# Designing a minibinder along a strand of a zeta toxin domain protein

A methionine sits partway along a strand of the target, where a helix and a strand of the binder meet over its side chain. The target is a zeta toxin domain-containing protein from Micavibrio aeruginosavorus, possibly just one domain of it, and the binder has 88 residues. All structures and outcomes here are computed, and none has been confirmed by experiment.

Target sequence: MTHAIPEHMIALLRDRFIGNRAASDTPTVYCMAGIPGSGKSTYVDAAIARGDFPRDAFILNPDRVMEALPAYHDDVAALGAMAAFEKWEMPCRELAYDLLDQAAALRLNVIKDMGCARQENYDMLARLKSSGYRLHMIHLDCPVDLALARVQTRDRHTPATMVNDRAASLSALLPLYRELADHFMSISISQKQAA

Starting binder: MYIEIIVFLSPLIKLALLSGDKDGEKQAKDLQEKASKKYPDNEITIQMKRFSNGVDVQITIDDEIYTINHSLNEKAYEEELKKFLKSQ

The two are predicted to dock like this:
């Protein structure tokens, strides 16, 4: 059984994530693609700070919706982080996509700070493009071993098996993303070889 | 990770792609000088290869290597070029 976000909270979250943001003459979705631990949110934050991503964009990130929900934090305290995540993940993701639909109707720029490892992510970007959006994709191609090392110092919601599954799924979608994107940047990260 | 440095370089790589200068070695040298000035505490080297609607860039930052493939489809390239020319 899915849990419902209260209507008063939906209104507050809409105001927080959409509010009075300005429409764009050339609405663009800036889409991150990368496995957990690849540096997506770091890239987004740095790009916003430098003005390379619009500061008034709608940011599509279900985790930000969940973090803004008091009931989620109450459940972390009462049930633990894993149980709270299982309870709220889907309602918050559904709300995030509902807010995206509203942002798209308002022709807001969009920053998609998600992993892009699912067919539904591709389908959503294709729908945005068919509605007149430009697609600018940044693929952070981080080796799984390096990403796993970073995940261990972060959110314990990201098990190693999930990181590997996301890597395989993203790899399968990359050729489709390359065809779909108007602007594609792939950034592969490696280490210098030890002597 | 040096994601911040890569983000700093991303729009400069795009400008290099849009410019009339086809000398990828000169463009890489210019980018390397700008990056080294901005981040003097890091050892940064940049190599660049140009092709029709894209660029391959290799950036070494201390012990890390970043290999960047950056491309635009034909429609996007024309639109970005028009914006670039209008902004001059």
């Amino acid at each position: 059984m899915t849990h419902a976000i209260p209507e008063h909270m939906i209104a507050l979250l809409r105001d927080r994530f959409i509010g009075n943001r300005a429409a764009s003459d050339t609405p663009t979705v800036y889409c991150m693609a990368g496995i957990p631990g690849s540096g997506k949110s770091t890239y987004v934050d740095a790009a916003i700070a430098r003005g390379d991503f619009p500061r008034d964009a709608f940011i599509l990130n279900p985790d930000r919706v969940m973090e803004a929900l008091p009931a989620y934090h109450d459940d972390v305290a009462a049930l633990g982080a894993m149980a709270a995540f299982e309870k709220w993940e889907m309602p918050c993701r559904e709300l995030a996509y509902d807010l995206l639909d509203q942002a798209a109707a308002l022709r807001l720029n969009v920053i998609k700070d998600m992993g892009c490892a699912r067919q539904e992510n591709y389908d959503m970007l294709a729908r945005l493009k068919s509605s007149g959006y430009r697609l600018h994709m940044i693929h952070l191609d981080c080796p799984v071993d390096l990403a796993l090392a970073r995940v261990q110092t972060r959110d314990r919601h990201t098990p190693a098996t999930m990181v590997n599954d996301r890597a395989a799924s993203l790899s399968a979608l990359l050729p489709l993303y390359r065809e779909l994107a108007d602007h594609f940047m792939s950034i592969s990260i490696s280490q210098k070889q030890a002597a | 990770m040096y994601i911040e440095i890569i983000v700093f370089l991303s729009p400069l790589i795009k400008l290099a792609l849009l410019s009339g200068d086809k000398d990828g070695e000169k463009q890489a040298k210019d980018l390397q000088e700008k990056a080294s000035k901005k981040y003097p505490d890091n050892e940064i080297t940049i190599q660049m290869k140009r092709f029709s609607n894209g660029v391959d860039v290799q950036i070494t930052i201390d012990d890390e290597i970043y290999t960047i493939n950056h491309s635009l489809n034909e429609k996007a390239y024309e639109e970005e070029l028009k914006k670039f020319l209008k902004s001059q």

The methionine is the target's M185. Binder strand 3 pairs with this part of the target through backbone hydrogen bonds, in a zone running from target D182 to K192. Binder helix 1 lies against target Y43 and R50, while helix 3 approaches target R134. Each trial edits the template, meaning the best design so far, and is compared with it.

## Around the edges of the interface

Trial 1 changes F to M at position 8, and predicted binding is unchanged. In helix 1, methionine rests against target R50 as phenylalanine does, so an aromatic ring seems unnecessary. Binder S10 also loses its hydrogen bond to target Y43, with no evident net cost. The template keeps F8.

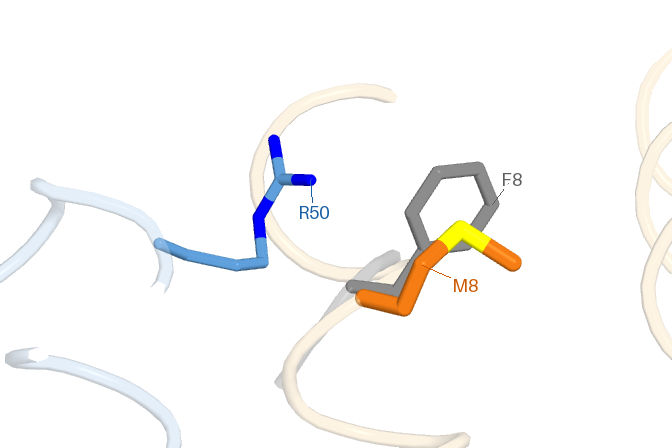
F to M at position 8 beside target R50, with the old side chain gray, the new one orange and target residues blue. Dashes in these pictures mark polar contacts in a single prediction; the description keeps to bonds found in a majority of the models.

Trial 2, E to Y at position 79, leaves predicted binding about level. This helix 3 residue trades a salt bridge with target R134 for packing against the same arginine. The two interactions may be of similar value, and E79 stays.

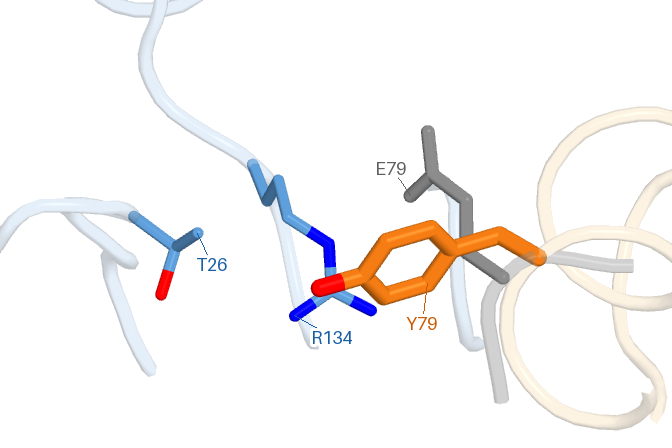
E to Y at position 79, with target T26 and R134.

In trial 3, H to N at position 70 makes no real difference to predicted binding. Asparagine preserves the contact between strand 3 and target M185 and adds a hydrogen bond to target H183. That bond may merely replace one with water. The edit is set aside.

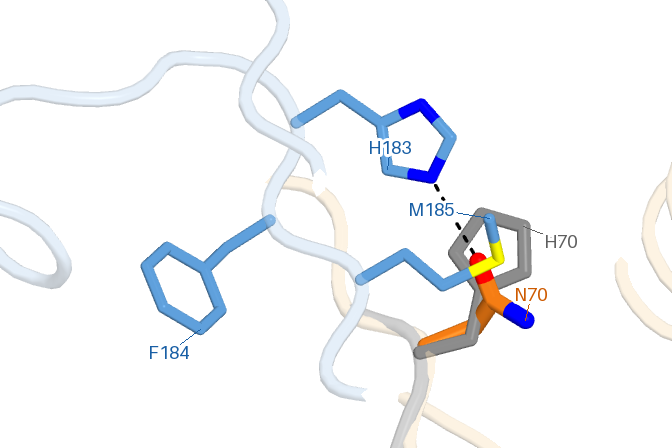
H to N at position 70, with target H183, F184 and M185.

Trial 4 makes the edit D to N at position 62, and predicted binding holds steady. The loop aspartate has a backbone hydrogen bond to target K192, whereas asparagine only grazes that residue. Neither the bond nor the negative charge appears essential, though D62 remains.

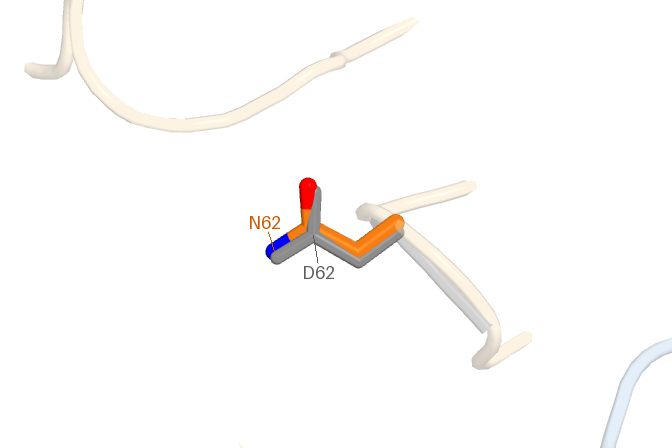
D to N at position 62, with no target residue near enough to draw.

With L to M at position 72 in trial 5, predicted binding is essentially the same. Both side chains are fairly long and nonpolar, and both lie against target H183 from the end of strand 3. The template retains leucine.

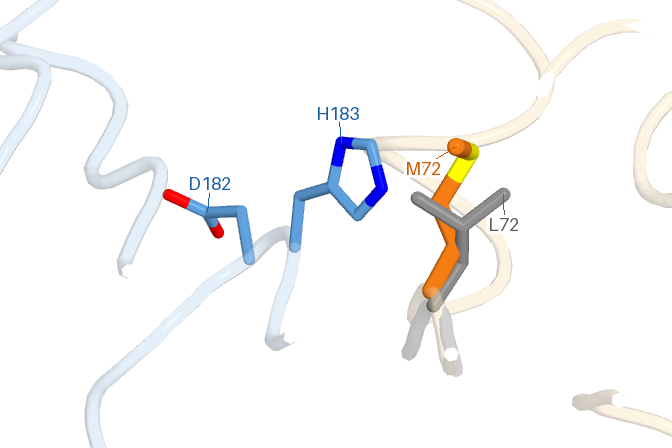
L to M at position 72, with target D182 and H183.

## The paired strand and its loop

Trial 6 changes I to Q at position 68, and predicted binding is sharply reduced. Isoleucine packs against target M185 and I187, while glutamine keeps only I187. Binder Y66 picks up contact with I187, and binder S10 loses its bond to target Y43. A polar amide probably suits this hydrophobic patch poorly, and I68 stays.

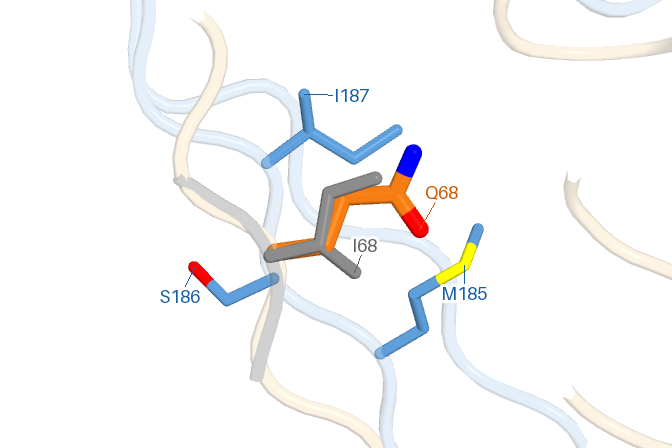
I to Q at position 68, with target M185, S186 and I187.

Trial 7, T to Y at position 67, greatly reduces predicted binding. The backbone hydrogen bond to target S188 survives, but the binder shifts. Its T60 and I65 stop packing on target K192, and its D63 loses backbone pairing there. The bulky ring may be hard to fit in the original pose, so the edit is dropped.

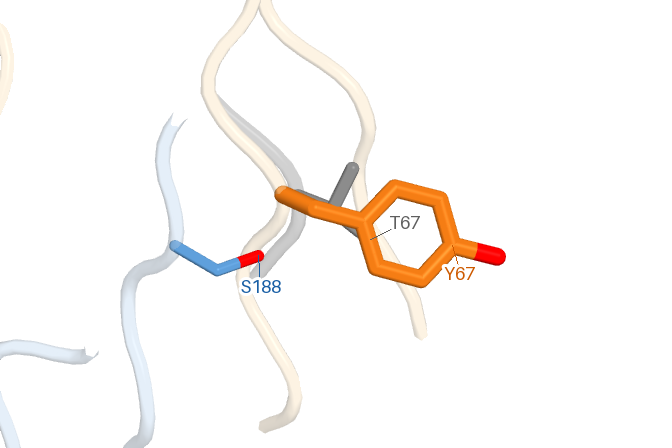
T to Y at position 67, with target S188.

In trial 8, I to K at position 65 reduces predicted binding. Lysine maintains backbone pairing with target S190 but gives up isoleucine's packing against target K192. A nonpolar group likely suits the hydrocarbon stem of K192 better than another positive charge does. I65 is kept.

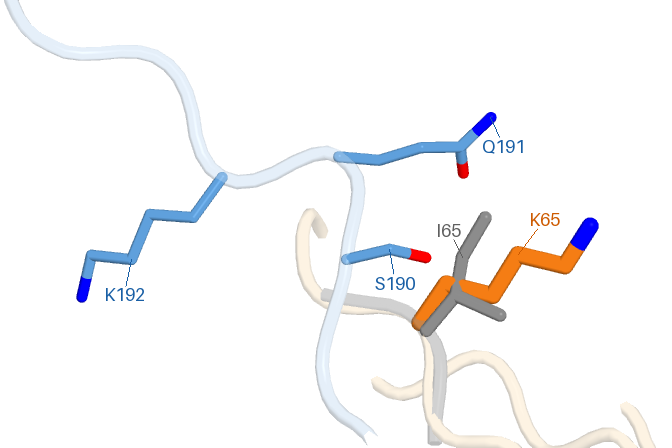
I to K at position 65, with target S190, Q191 and K192.

Trial 9 changes D to R at position 63, with predicted binding unchanged. Both residues hydrogen bond to target K192 backbone to backbone, which plausibly explains why this loop position tolerates a charge reversal. The template continues with D63.

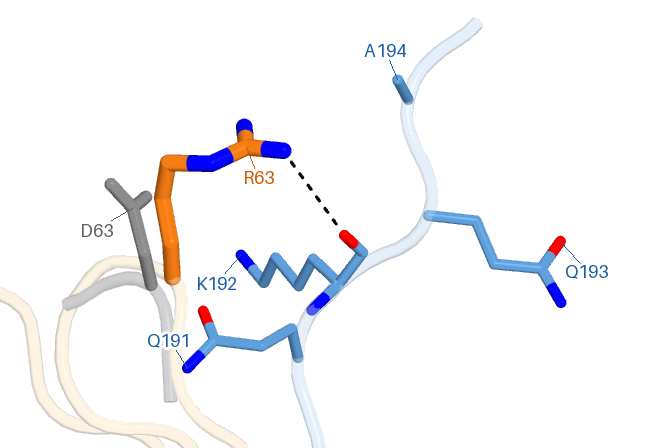
D to R at position 63, with target Q191 through A194.

## The flanking helices

Trial 10 is A to R at position 76, and predicted binding is reduced. Alanine in helix 3 sits against target D182. Arginine keeps that contact and adds a salt bridge, but also brings positive charge close to target R134. Binder E80 gains a hydrogen bond to target H183, while binder N73 loses one to D182 and binder E79 loses its bridge to R134. Repulsion and disruption apparently outweigh the gains, and A76 stays.

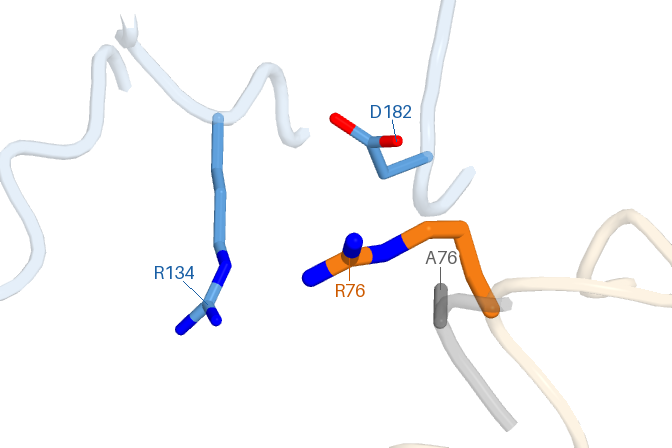
A to R at position 76, with target R134 and D182.

Predicted binding is reduced by trial 11, S to D at position 10. Like serine, aspartate hydrogen bonds to target Y43 and touches target M185. It also packs on Y43, and binder V7 reaches target R50. These contacts do not explain the decline, although partly burying a charge beside methionine could. The edit is discarded.

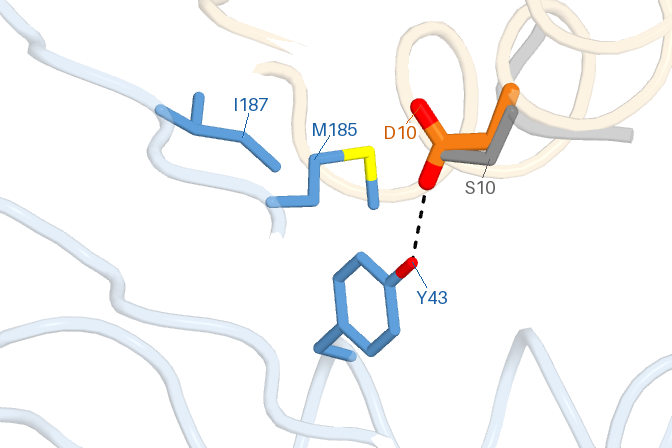
S to D at position 10, with target Y43, M185 and I187.

Trial 12 changes I to F at position 3 and leaves predicted binding much as it is. The ring retains target T42 and Y43 and extends to G39, L140 and I189, while binder V7 gains target R50 and D52. However, binder I6 leaves target I187 and binder S10 loses its bond to Y43. Gains and losses along helix 1 may cancel, and I3 remains.

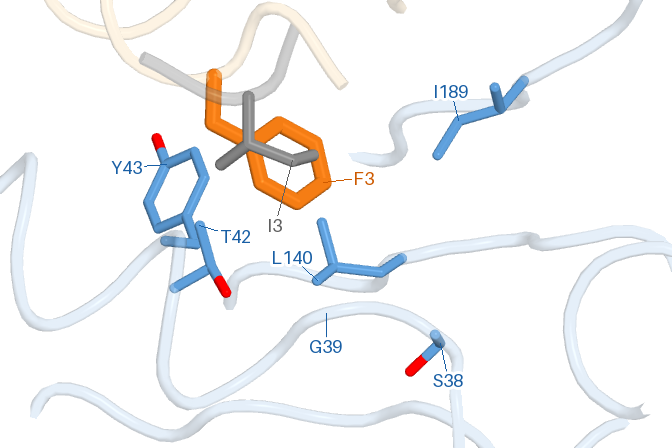
I to F at position 3, with target residues including T42, Y43, L140 and I189.

## Along the target strand toward H183

In trial 13, Y to E at position 66 causes a large reduction in predicted binding. Tyrosine covers target I189, whereas glutamate only brushes the stretch from I187 to S190. Binder D63 also loses its backbone bond to target K192. The ring probably shields a hydrophobic surface and steadies this end of the pairing, so Y66 is retained.

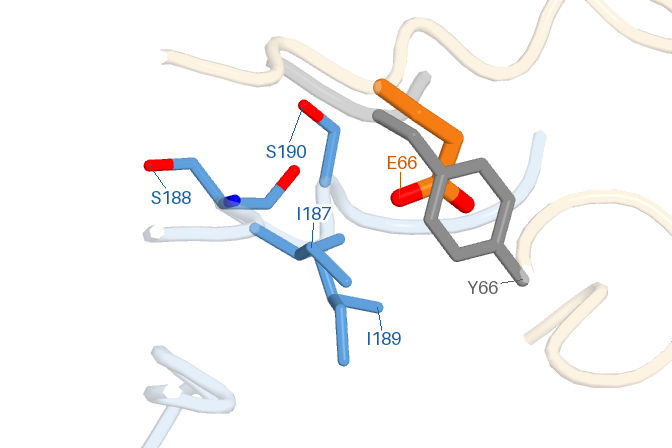
Y to E at position 66, with target I187 through S190.

Trial 14 changes L to T at position 72, and predicted binding is reduced. Threonine still touches target H183 and adds a hydrogen bond to the backbone of target D182, but binder N73 stops packing on D182. Since methionine is tolerated here, a longer nonpolar side chain seems more useful than the new bond. L72 stays.

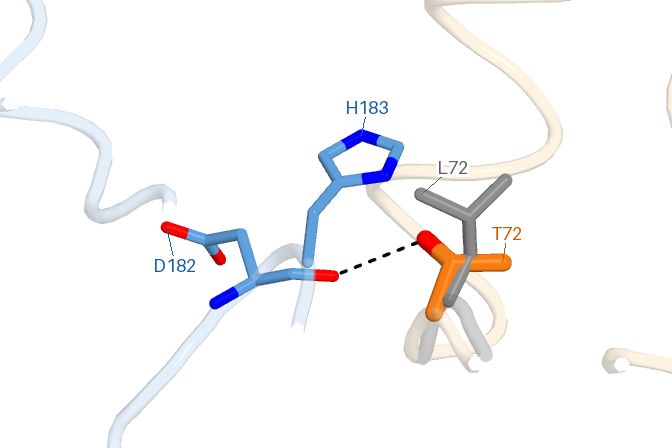
L to T at position 72, with target D182 and H183.

Trial 15, S to T at position 71, improves predicted binding. Both residues pair through the backbone with target F184, so the contacts offer no explanation. Threonine's branched side chain generally favors strand geometry and may help hold the pairing in place. The design with T71 becomes the template.

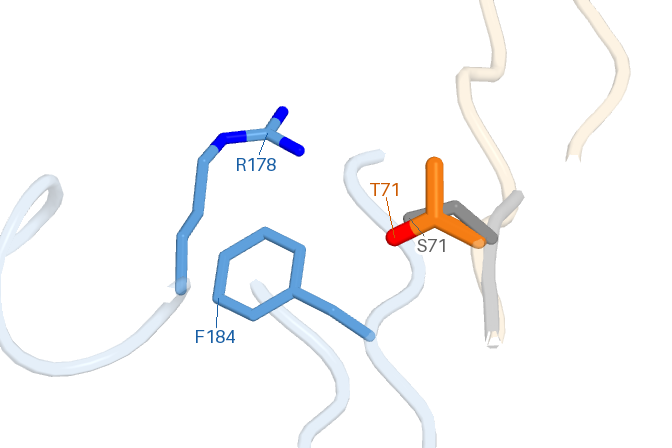
S to T at position 71, with target R178 and F184.

With H to K at position 70 in trial 16, predicted binding is improved. Lysine packs on target M185, as histidine and asparagine do, so the reason is not apparent from the contacts. Its long, flexible stem might fit the methionine better than either shorter side chain. K70 joins T71 in the template.

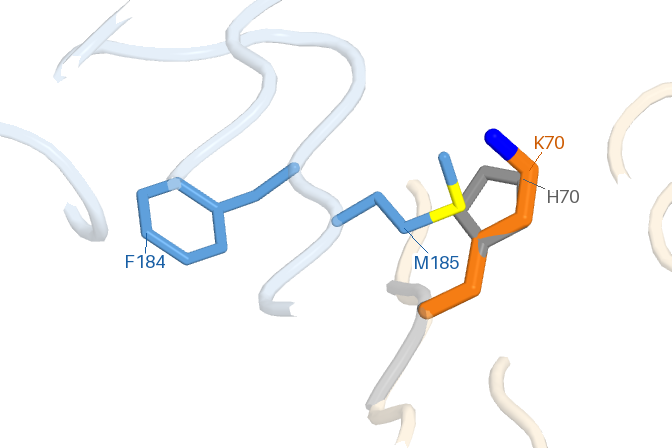
H to K at position 70, with target F184 and M185.

Trial 17 changes K to Y at position 14, and predicted binding is reduced. The helix 1 lysine has no consistent target contact, while tyrosine reaches target H183. At the same time, binder N73 loses its packing on target D182, and binder K83 comes near the like charge of target R134. These indirect changes may cost more than the ring provides. K14 is kept.

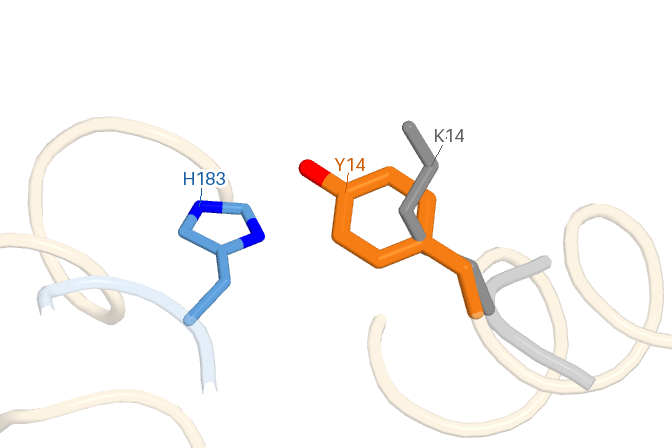
K to Y at position 14, with target H183.

## The whole interface

The best design carries S to T at position 71 and H to K at position 70. Its predicted binding is greatly improved over the start, and its interface is modelled with confidence.

Final binder: MYIEIIVFLSPLIKLALLSGDKDGEKQAKDLQEKASKKYPDNEITIQMKRFSNGVDVQITIDDEIYTINKTLNEKAYEEELKKFLKSQ

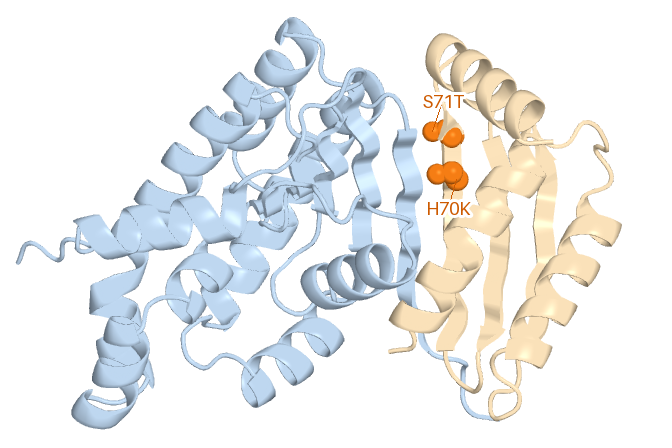
The final complex, with the target pale blue, the binder pale orange and the side chains that differ from the start as orange spheres.

The predictions favor a binder that pairs its backbone along the target strand and covers the neighboring hydrophobic side chains. They favor nonpolar I68 against target M185 and I187, aromatic Y66 over target I189, and nonpolar I65 against target K192. Binder position 67 does better with compact threonine than with tyrosine. Farther along, the preferences are lysine at 70, threonine at 71, and leucine or methionine at 72 against target H183. Binder positions 3, 8, 62, 63 and 79 tolerate the alternatives tried.

The predictions disfavor the polar or charged replacements tried at binder positions 65, 66 and 68, along with aspartate at 10, tyrosine at 14, threonine at 72 and arginine at 76, near target R134. On this target, an added contact appears to be worth little if it unsettles those already in place.